Biochemist: The binder covers a mostly helical surface, with hydrophobic side chains beside lysines and an arginine, on probable tRNA pseudouridine synthase D from Euryarchaeota.

Target: MEIKKYPEDFQVEEVLEVKDGKYLIFKVKKINRDTLDVIHDIARKTGIPFGKFGYAGLKDRHAVTIQNFSVDRIYEETIKGLELKDVELSDFSKGQKIDIGDLVGNKFNILVRDIPENSRDTILSNIQKIEENSGFPNLFGEQRFGGNEEVGRLILKGEFKEAIEKLLLKDNLSEELTNLIKEKKYAEALELYPNLRNEKKILEYLSKSSDYAKAFIVLPPSVSSLFVHAYQSKIVNEAVLERIKEVPLDEPEMGDLVSMEKQGNYYRTQVTKSNLGRVKDGIKKGDINVIAPLIGYSSLIPKSLLGKISVELLEKDEITKESFRVKEAPFLASNGAYRNILGRYKDLSFSIEEDGARFKFFLYKGEYATVFLEYLTSSLS

Starting binder, a 64-residue minibinder: MTKKIKKEFQKKLESVEDMSEEEFDELWDEMVEFYLKNNPYDEKMIELFEKYHKVYEKYEERRQ

Here is the predicted structure of the unmutated complex.
Amino acid sequence: MEIKKYPEDFQVEEVLEVKDGKYLIFKVKKINRDTLDVIHDIARKTGIPFGKFGYAGLKDRHAVTIQNFSVDRIYEETIKGLELKDVELSDFSKGQKIDIGDLVGNKFNILVRDIPENSRDTILSNIQKIEENSGFPNLFGEQRFGGNEEVGRLILKGEFKEAIEKLLLKDNLSEELTNLIKEKKYAEALELYPNLRNEKKILEYLSKSSDYAKAFIVLPPSVSSLFVHAYQSKIVNEAVLERIKEVPLDEPEMGDLVSMEKQGNYYRTQVTKSNLGRVKDGIKKGDINVIAPLIGYSSLIPKSLLGKISVELLEKDEITKESFRVKEAPFLASNGAYRNILGRYKDLSFSIEEDGARFKFFLYKGEYATVFLEYLTSSLS
Amino acid sequence: MTKKIKKEFQKKLESVEDMSEEEFDELWDEMVEFYLKNNPYDEKMIELFEKYHKVYEKYEERRQ
Repeated sequence: MEIKKYPEDFQVEEVLEVKDGKYLIFKVKKINRDTLDVIHDIARKTGIPFGKFGYAGLKDRHAVTIQNFSVDRIYEETIKGLELKDVELSDFSKGQKIDIGDLVGNKFNILVRDIPENSRDTILSNIQKIEENSGFPNLFGEQRFGGNEEVGRLILKGEFKEAIEKLLLKDNLSEELTNLIKEKKYAEALELYPNLRNEKKILEYLSKSSDYAKAFIVLPPSVSSLFVHAYQSKIVNEAVLERIKEVPLDEPEMGDLVSMEKQGNYYRTQVTKSNLGRVKDGIKKGDINVIAPLIGYSSLIPKSLLGKISVELLEKDEITKESFRVKEAPFLASNGAYRNILGRYKDLSFSIEEDGARFKFFLYKGEYATVFLEYLTSSLS
Repeated sequence: MTKKIKKEFQKKLESVEDMSEEEFDELWDEMVEFYLKNNPYDEKMIELFEKYHKVYEKYEERRQ
């Protein structure tokens, strides 16, 4: 099975609640383009500084995407007059400046190619199972990992030299270059290293310093923050998958942590005997969610099976909450976060086409379309 | 000279909440380039990097 063979196979429309404000809000439809490249083109053609544009996130390059931008309303006529290659601007309105994470979710229209013949009944059965659980396991997708979780594990264990070597020693490096790195000949290694900007900065740092923990400083935060978070995400995925073997995905357990949103504010509480009924009702209505900790140094760990499994997984790696302070490199520290274990969706439909199965659905922010598709297409290979 | 440049970095970091993610990364790249070429053991620059990372934590939940 294949997704994203062509950009048109993966269509995403960002859904954002426009709050009252003075900024120009507009939609950008793009194909086969990076979000930042589009902003750069707009900035170059208008003279508006790049940093004046607000957006809620980056959308895939190999896709057709519609997302929301904000800019000071004084630029409205300039923006409305733009013509850009492979980009369409639309839906101009007024609202609050858009910051990272300000979306409600995304509407997806995805073609999954190379499905087995007679897949319709299997997909219908999979949908029934998902509906019986009120959703799907809200796991982090594969793009979160790719070795970042192992670097994160090493950082949390204080094994910074090994973490750096994991980053530097790519699969296809020459034997000479590999040996130079292992022999700590970093200046010589730098002269031979492929044109990979971040890794070359690490080598330059190490040619002048023996502090492997501090070497991570040379990576931009958008990169270096991914390591510990990937490890935390791995623990969440494993803990959720173990929990669903014993407790239904949509059922709260005594001691679980749950969350609810009210008027844009996020509230957490523990499941107790006295609130269990209200929590069950809230989960069914979509108002309450069981949450898993991305365990950091300040995390509240549920006093339930989910919390027990999460701690056991950390203990297997000899990692504790205190490890997340990363005292030799505090800029890598993680306070922790929380994630709903139940992935929710709206407006799900599918059709069998000549080239595959087409799925349309809405997912909330932070949910992964590729994860949902795995459950929709389960048993088709 | 070096002290003046560090004060300029500090001043830019005070307005980081108004920056886009790309502006964060560009400022960060400037700081790294300065650090690598001038004094990799400079504790003031390390302190600035640590402050920058702390501010960046508020943007992590917003990544999609």

Structural biologist: The binder's second and third helices and their connecting loop face that surface. Every structure and binding effect here is computed, not measured.

Biochemist: Binder H53 touches target P221 and F331 and hydrogen-bonds to the F331 backbone; binder R62 bonds to target I100's backbone. What do H53→E and R62→K do to affinity?

Structural biologist: They lower predicted affinity, and the variant cannot be placed reliably. Glutamate probably suits that nonpolar patch poorly, though either mutation could be responsible.

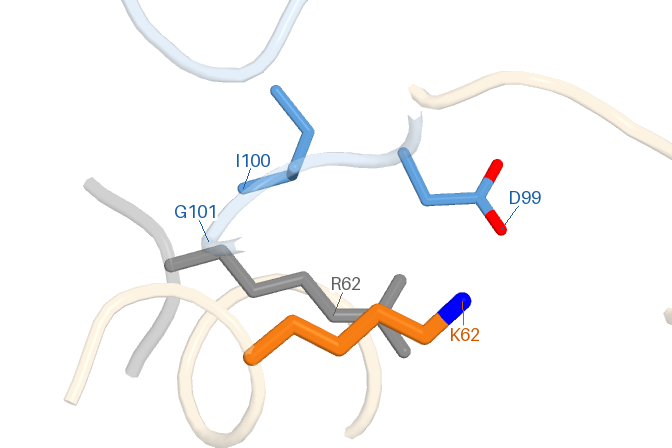
R62→K near target D99, I100 and G101, with old side chains gray, new ones orange and target residues blue. These views use one predicted model apiece and draw its polar contacts as dashes; some don't hold up in repeat predictions, and the text doesn't count them.

Biochemist: Binder V32 rests on target V218, and binder E50 on target F331. Are V32→E and E50→L expected to increase affinity?

Structural biologist: No, a decrease is expected, with no dependable pose. Putting a charge against target V218 may be costly, but the two effects are inseparable.

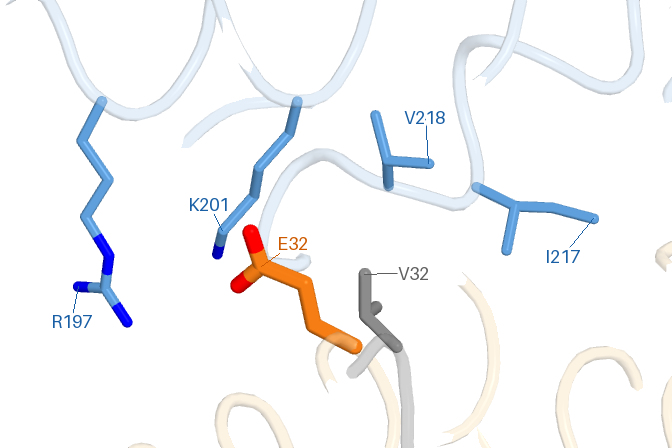
V32→E, overlaid on the baseline pose, near target R197, K201, I217 and V218.

Biochemist: Next come E33→D, Y41→D, H53→Y and E57→F. Binder E33 has no lasting contact, Y41 engages target K208 and S209, H53 lies against target P221 and F331, and E57 grazes target A333. Is binding lower or higher?

Structural biologist: Higher, as modelled, so this becomes the baseline. Y53 keeps both packing partners and hydrogen-bonds to target S224 and the L219 backbone, while F57 meets target S225. D33 only brushes target K201, and D41 has no stable partner. The new rings plausibly supply the gain, though neither is tested alone.

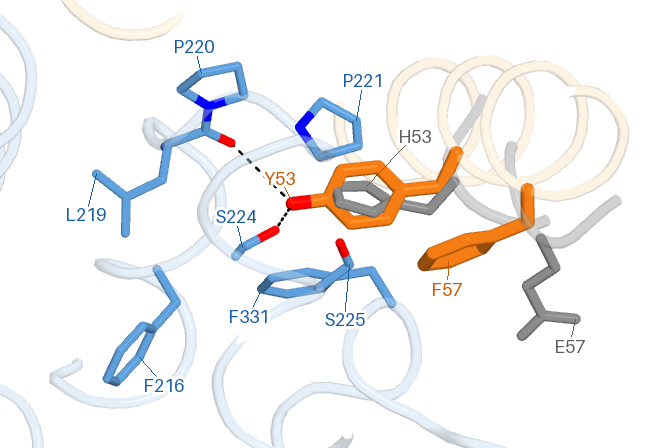
H53→Y and E57→F near target L219, P221, S224, S225 and F331.

Biochemist: Binder E21 hydrogen-bonds to target Y55, W28 covers target V218 through P221, L36 contacts target E204, Y205, K208 and V218, and Y53 sits as described. Do E21→F, W28→I, L36→N and Y53→D compromise binding?

Structural biologist: Yes, severely, in the prediction, and no trustworthy pose emerges. Losing two rings and a leucine probably strips away much of the nonpolar interface.

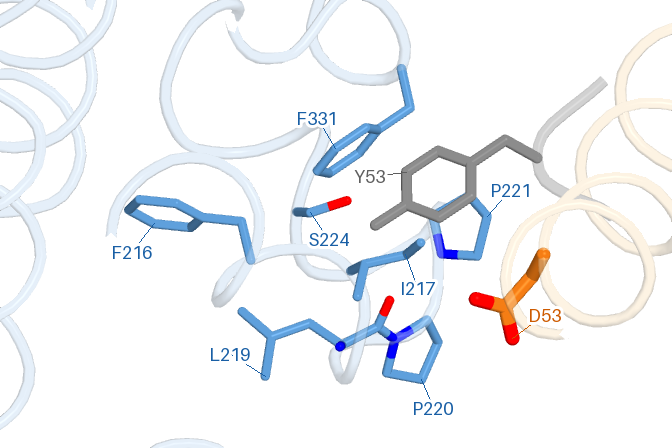
Y53→D near target L219, P221, S224 and F331.

Biochemist: Binder D29 forms salt bridges with target R197 and K201, D33 skims K201, Y35 leans on target Y205 and I217, and Y59 has no steady partner. Do D29→S, D33→N, Y35→R and Y59→I push affinity up or down?

Structural biologist: Down, computationally, leaving the placement uncertain. Removing two acids and adding an arginine beside basic target residues likely spoils the charge match.

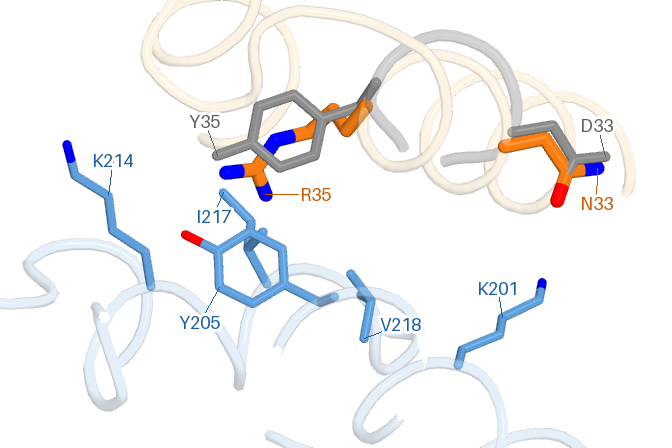
Y35→R and D33→N, overlaid on the baseline pose, near target K201, Y205 and I217.

Biochemist: Binder E21 and W28 retain their contacts, Y56 touches target P221 and S222, and F57 touches target S225. What do E21→K, W28→L, Y56→R and F57→R do to affinity?

Structural biologist: Predicted affinity falls, and the model settles on no clear arrangement. Three rings disappear together, so lost packing is a reasonable guess, as is the added positive charge.

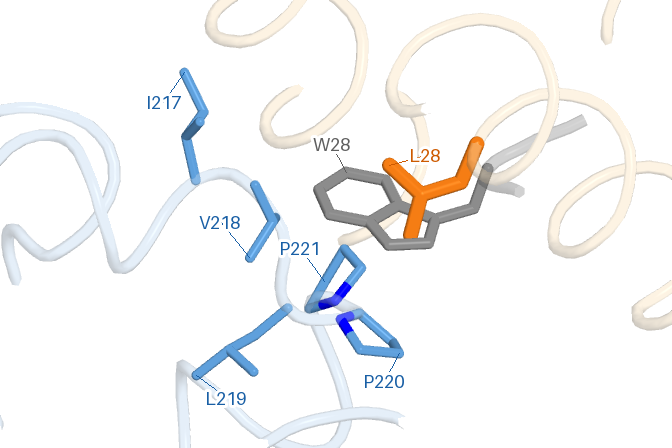
W28→L near target V218, L219, P220 and P221.

Biochemist: Binder W28 spans target V218 through P221, and F49 rests on target I217. Should W28→H and F49→L increase affinity?

Structural biologist: Yes, an increase is expected, and both enter the baseline. H28 lies against target L219 and P220 and hydrogen-bonds to the L219 backbone; L49 still meets I217. Binder Y53 gains contact with I217 and a bond to target F216's backbone. The smaller side chains may allow closer seating.

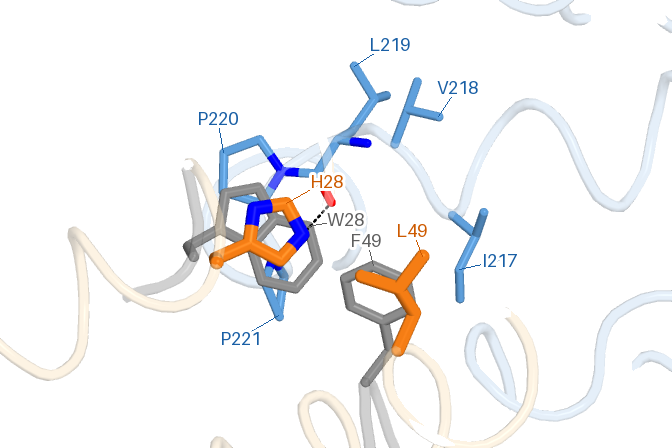
W28→H and F49→L near target I217, L219 and P220.

Biochemist: Binder Y52 and Y56 both press on target P221, with Y56 also reaching S222. Is binding lower or higher after Y52→E and Y56→V?

Structural biologist: Much lower, by prediction, and the binder shifts. E52 scarcely reaches P221, while V56 keeps that contact but loses S222. New hydrogen bonds elsewhere fail to compensate. Proline packs well against aromatic faces, which probably explains the cost.

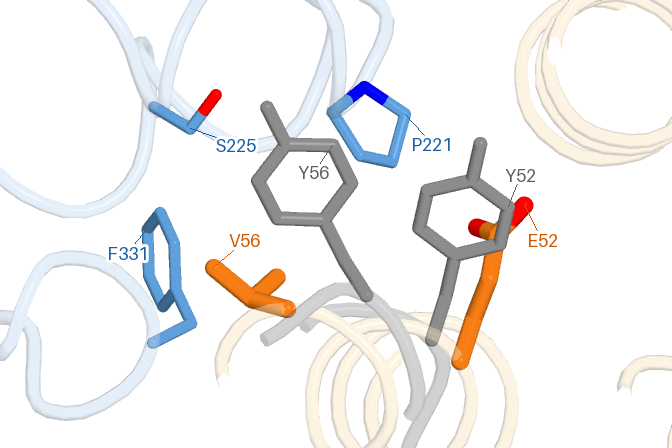
Y56→V and Y52→E near target P221, S225 and F331, with the old binder overlaid on the new pose.

Biochemist: Binder I46 now touches target K214. Tell me if I46→Y compromises binding.

Structural biologist: It doesn't; predicted binding strengthens, and the baseline takes it. Y46 keeps K214 and adds target I217 and F331. This lone mutation earns the credit, apparently because its ring bridges a hydrophobic patch that isoleucine underfills.

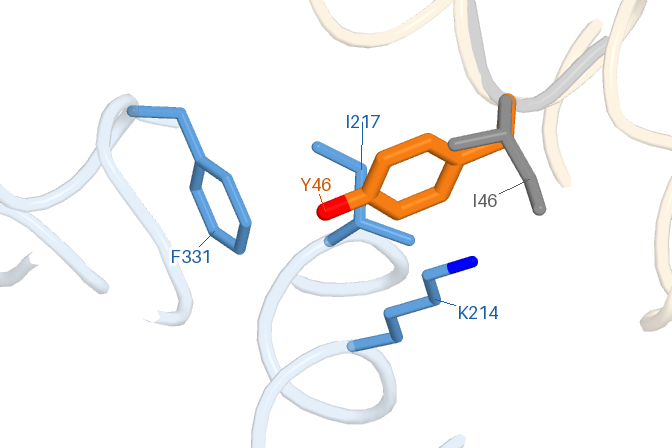
I46→Y near target K214, I217 and F331.

Biochemist: Binder Y46 holds those three contacts, and L49 shares target I217. Which way do Y46→K and L49→Q push affinity?

Structural biologist: Sharply down, in the model. K46 finds no lasting partner, Q49 only grazes target Y205, K214 and I217, and the binder moves, parting its Y52 from target P221. Polar groups likely cover I217 poorly, and lysine may be repelled by K214.

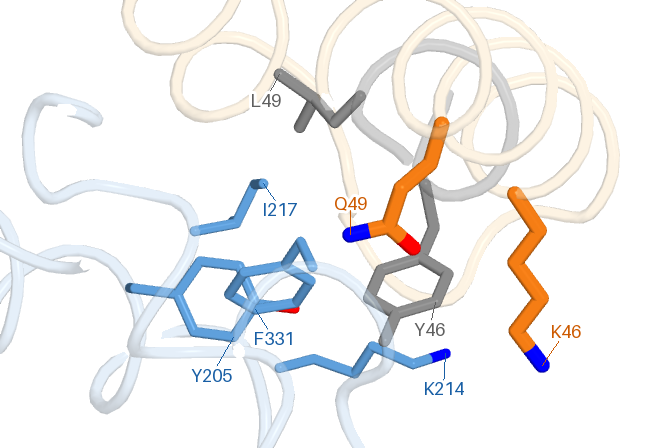
Y46→K and L49→Q near target Y205, K214, I217 and F331.

Biochemist: Binder E50 lightly brushes target I217, P330 and F331. What does E50→W do to affinity?

Structural biologist: It greatly lowers predicted affinity. W50 does settle against P330 and F331, but the pose changes: binder V32, Y35 and Y52 lose target K201, V218 and P221, respectively. Hydrophobic bulk here seems to gain local contact at the expense of the wider fit.

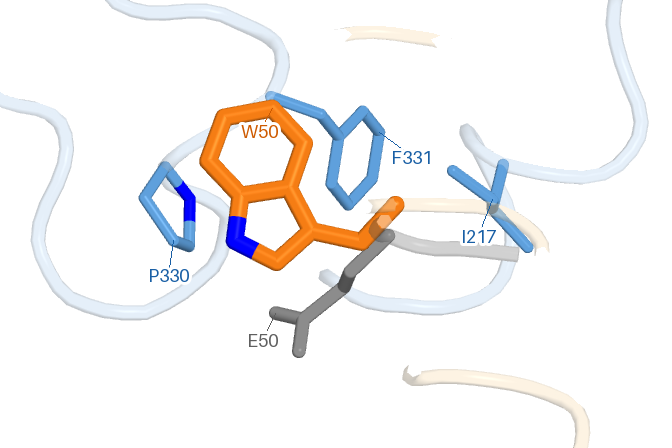
E50→W near target I217, P330 and F331.

Biochemist: Binder Y35 contacts target Y205 and V218, and Y46 contacts target K214, I217 and F331. Would Y35→L and Y46→F increase affinity?

Structural biologist: Yes, a rise is expected, and both join the baseline. L35 keeps Y205, and F46 keeps all three partners, suggesting the hydroxyl is dispensable. Binder H28 adds contact with V218 and a bond to the I217 backbone, while binder D41 hydrogen-bonds to target S209. Trimming may let these neighbours settle in.

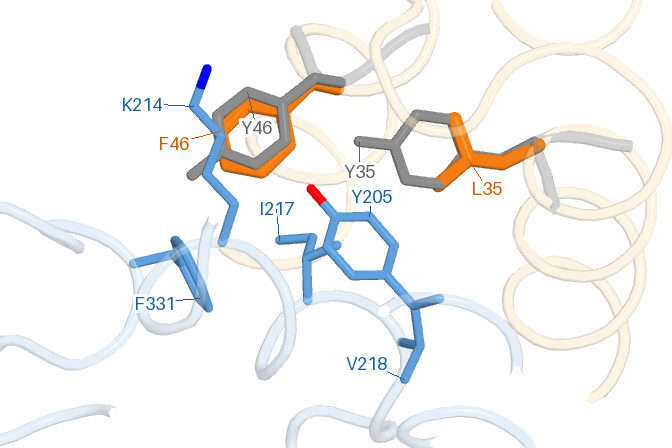
Y46→F and Y35→L near target Y205, K214, I217, V218 and F331.

Biochemist: Binder E21 now just skims target Y55. Binder Y53 hydrogen-bonds to target F216, L219 and S224 and lies against I217, P221 and F331. Is binding lower or higher after E21→L and Y53→D?

Structural biologist: Far lower, as computed, without a credible pose. Since E21 contributes so little contact, Y53→D is the likelier cause. Every variant with an acid there fares worse, though always alongside other mutations.

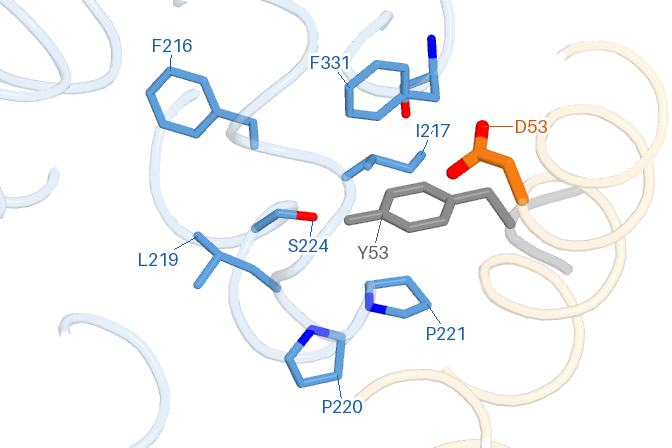
Y53→D, overlaid on the baseline pose, near target F216, L219, P221, S224 and F331.

Biochemist: Neither binder T2 nor V55 steadily touches the target. Do T2→K and V55→L compromise binding?

Structural biologist: No, predicted binding is essentially unchanged, and the baseline stays. Neither replacement engages the target, which presumably explains the indifference.

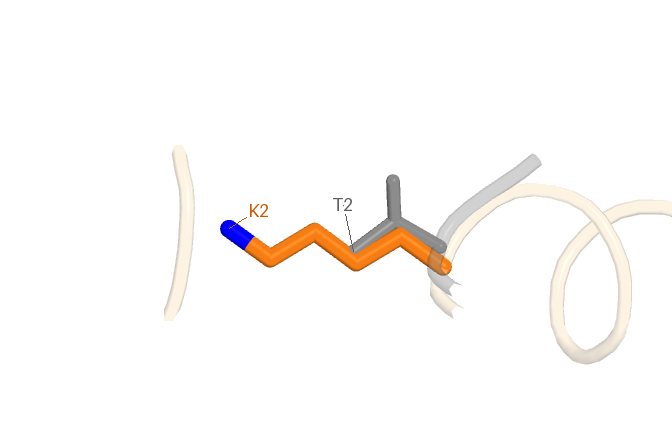
T2→K, with no target residue close enough to draw.

Biochemist: Consider Q10→R, H28→F, L36→I and P40→A. Binder Q10 has no regular partner, H28 engages target I217 through P220, L36 contacts target K201, E204, Y205 and K208, and P40 touches the last two. Does affinity go up or down?

Structural biologist: Neither, the predictions suggest, so the baseline stands. R10 stays uninvolved. F28 gives up the hydrogen bonds but reaches target P221. I36 loses K201, and A40 keeps both partners, adding a backbone bond to Y205. Binder D29 loses its K201 salt bridge. Gains and losses may cancel.

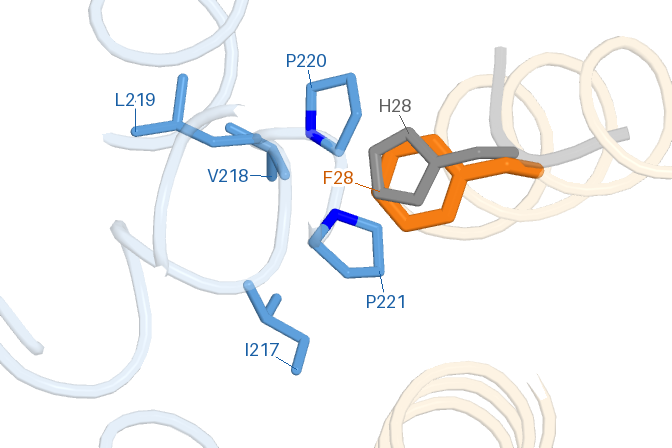
H28→F near target I217, V218, L219, P220 and P221.

Biochemist: Which design is best overall?

Structural biologist: The baseline carrying W28→H, E33→D, Y35→L, Y41→D, I46→F, F49→L, H53→Y and E57→F. Its predicted binding is far better than the starting binder's, and its interface is modelled with confidence.

Final binder: MTKKIKKEFQKKLESVEDMSEEEFDELHDEMVDFLLKNNPDDEKMFELLEKYYKVYFKYEERRQ

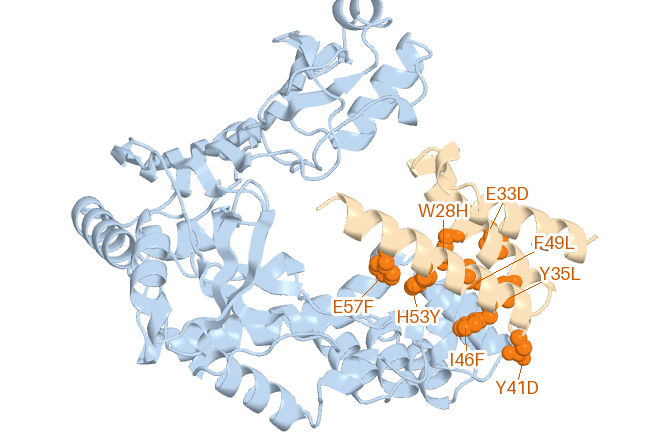
The final complex, with the target pale blue, the binder pale orange and side chains differing from the start as orange spheres.

Biochemist: What does this target want from a binder?

Structural biologist: The predictions favor nonpolar coverage of target I217 through P221 and F331, supported by hydrogen bonds to exposed backbone. On the binder, that means an aromatic at 46, leucine at 49, tyrosine at 53, and rings at 52, 56 and 57 around target P221. Position 28 appears to prefer a ring: histidine offers backbone bonds, while phenylalanine seems tolerated.

They also favor hydrophobic residues at binder 32, 35 and 36 along target K201, Y205 and V218, with an acid at 29 facing target R197 and K201. They disfavor acids at binder 32, 52 and 53, polar replacements at 46 and 49, and hydrophobic bulk at 50. Only I46→Y and E50→W are tested alone, so the other preferences are inferred from combined mutations.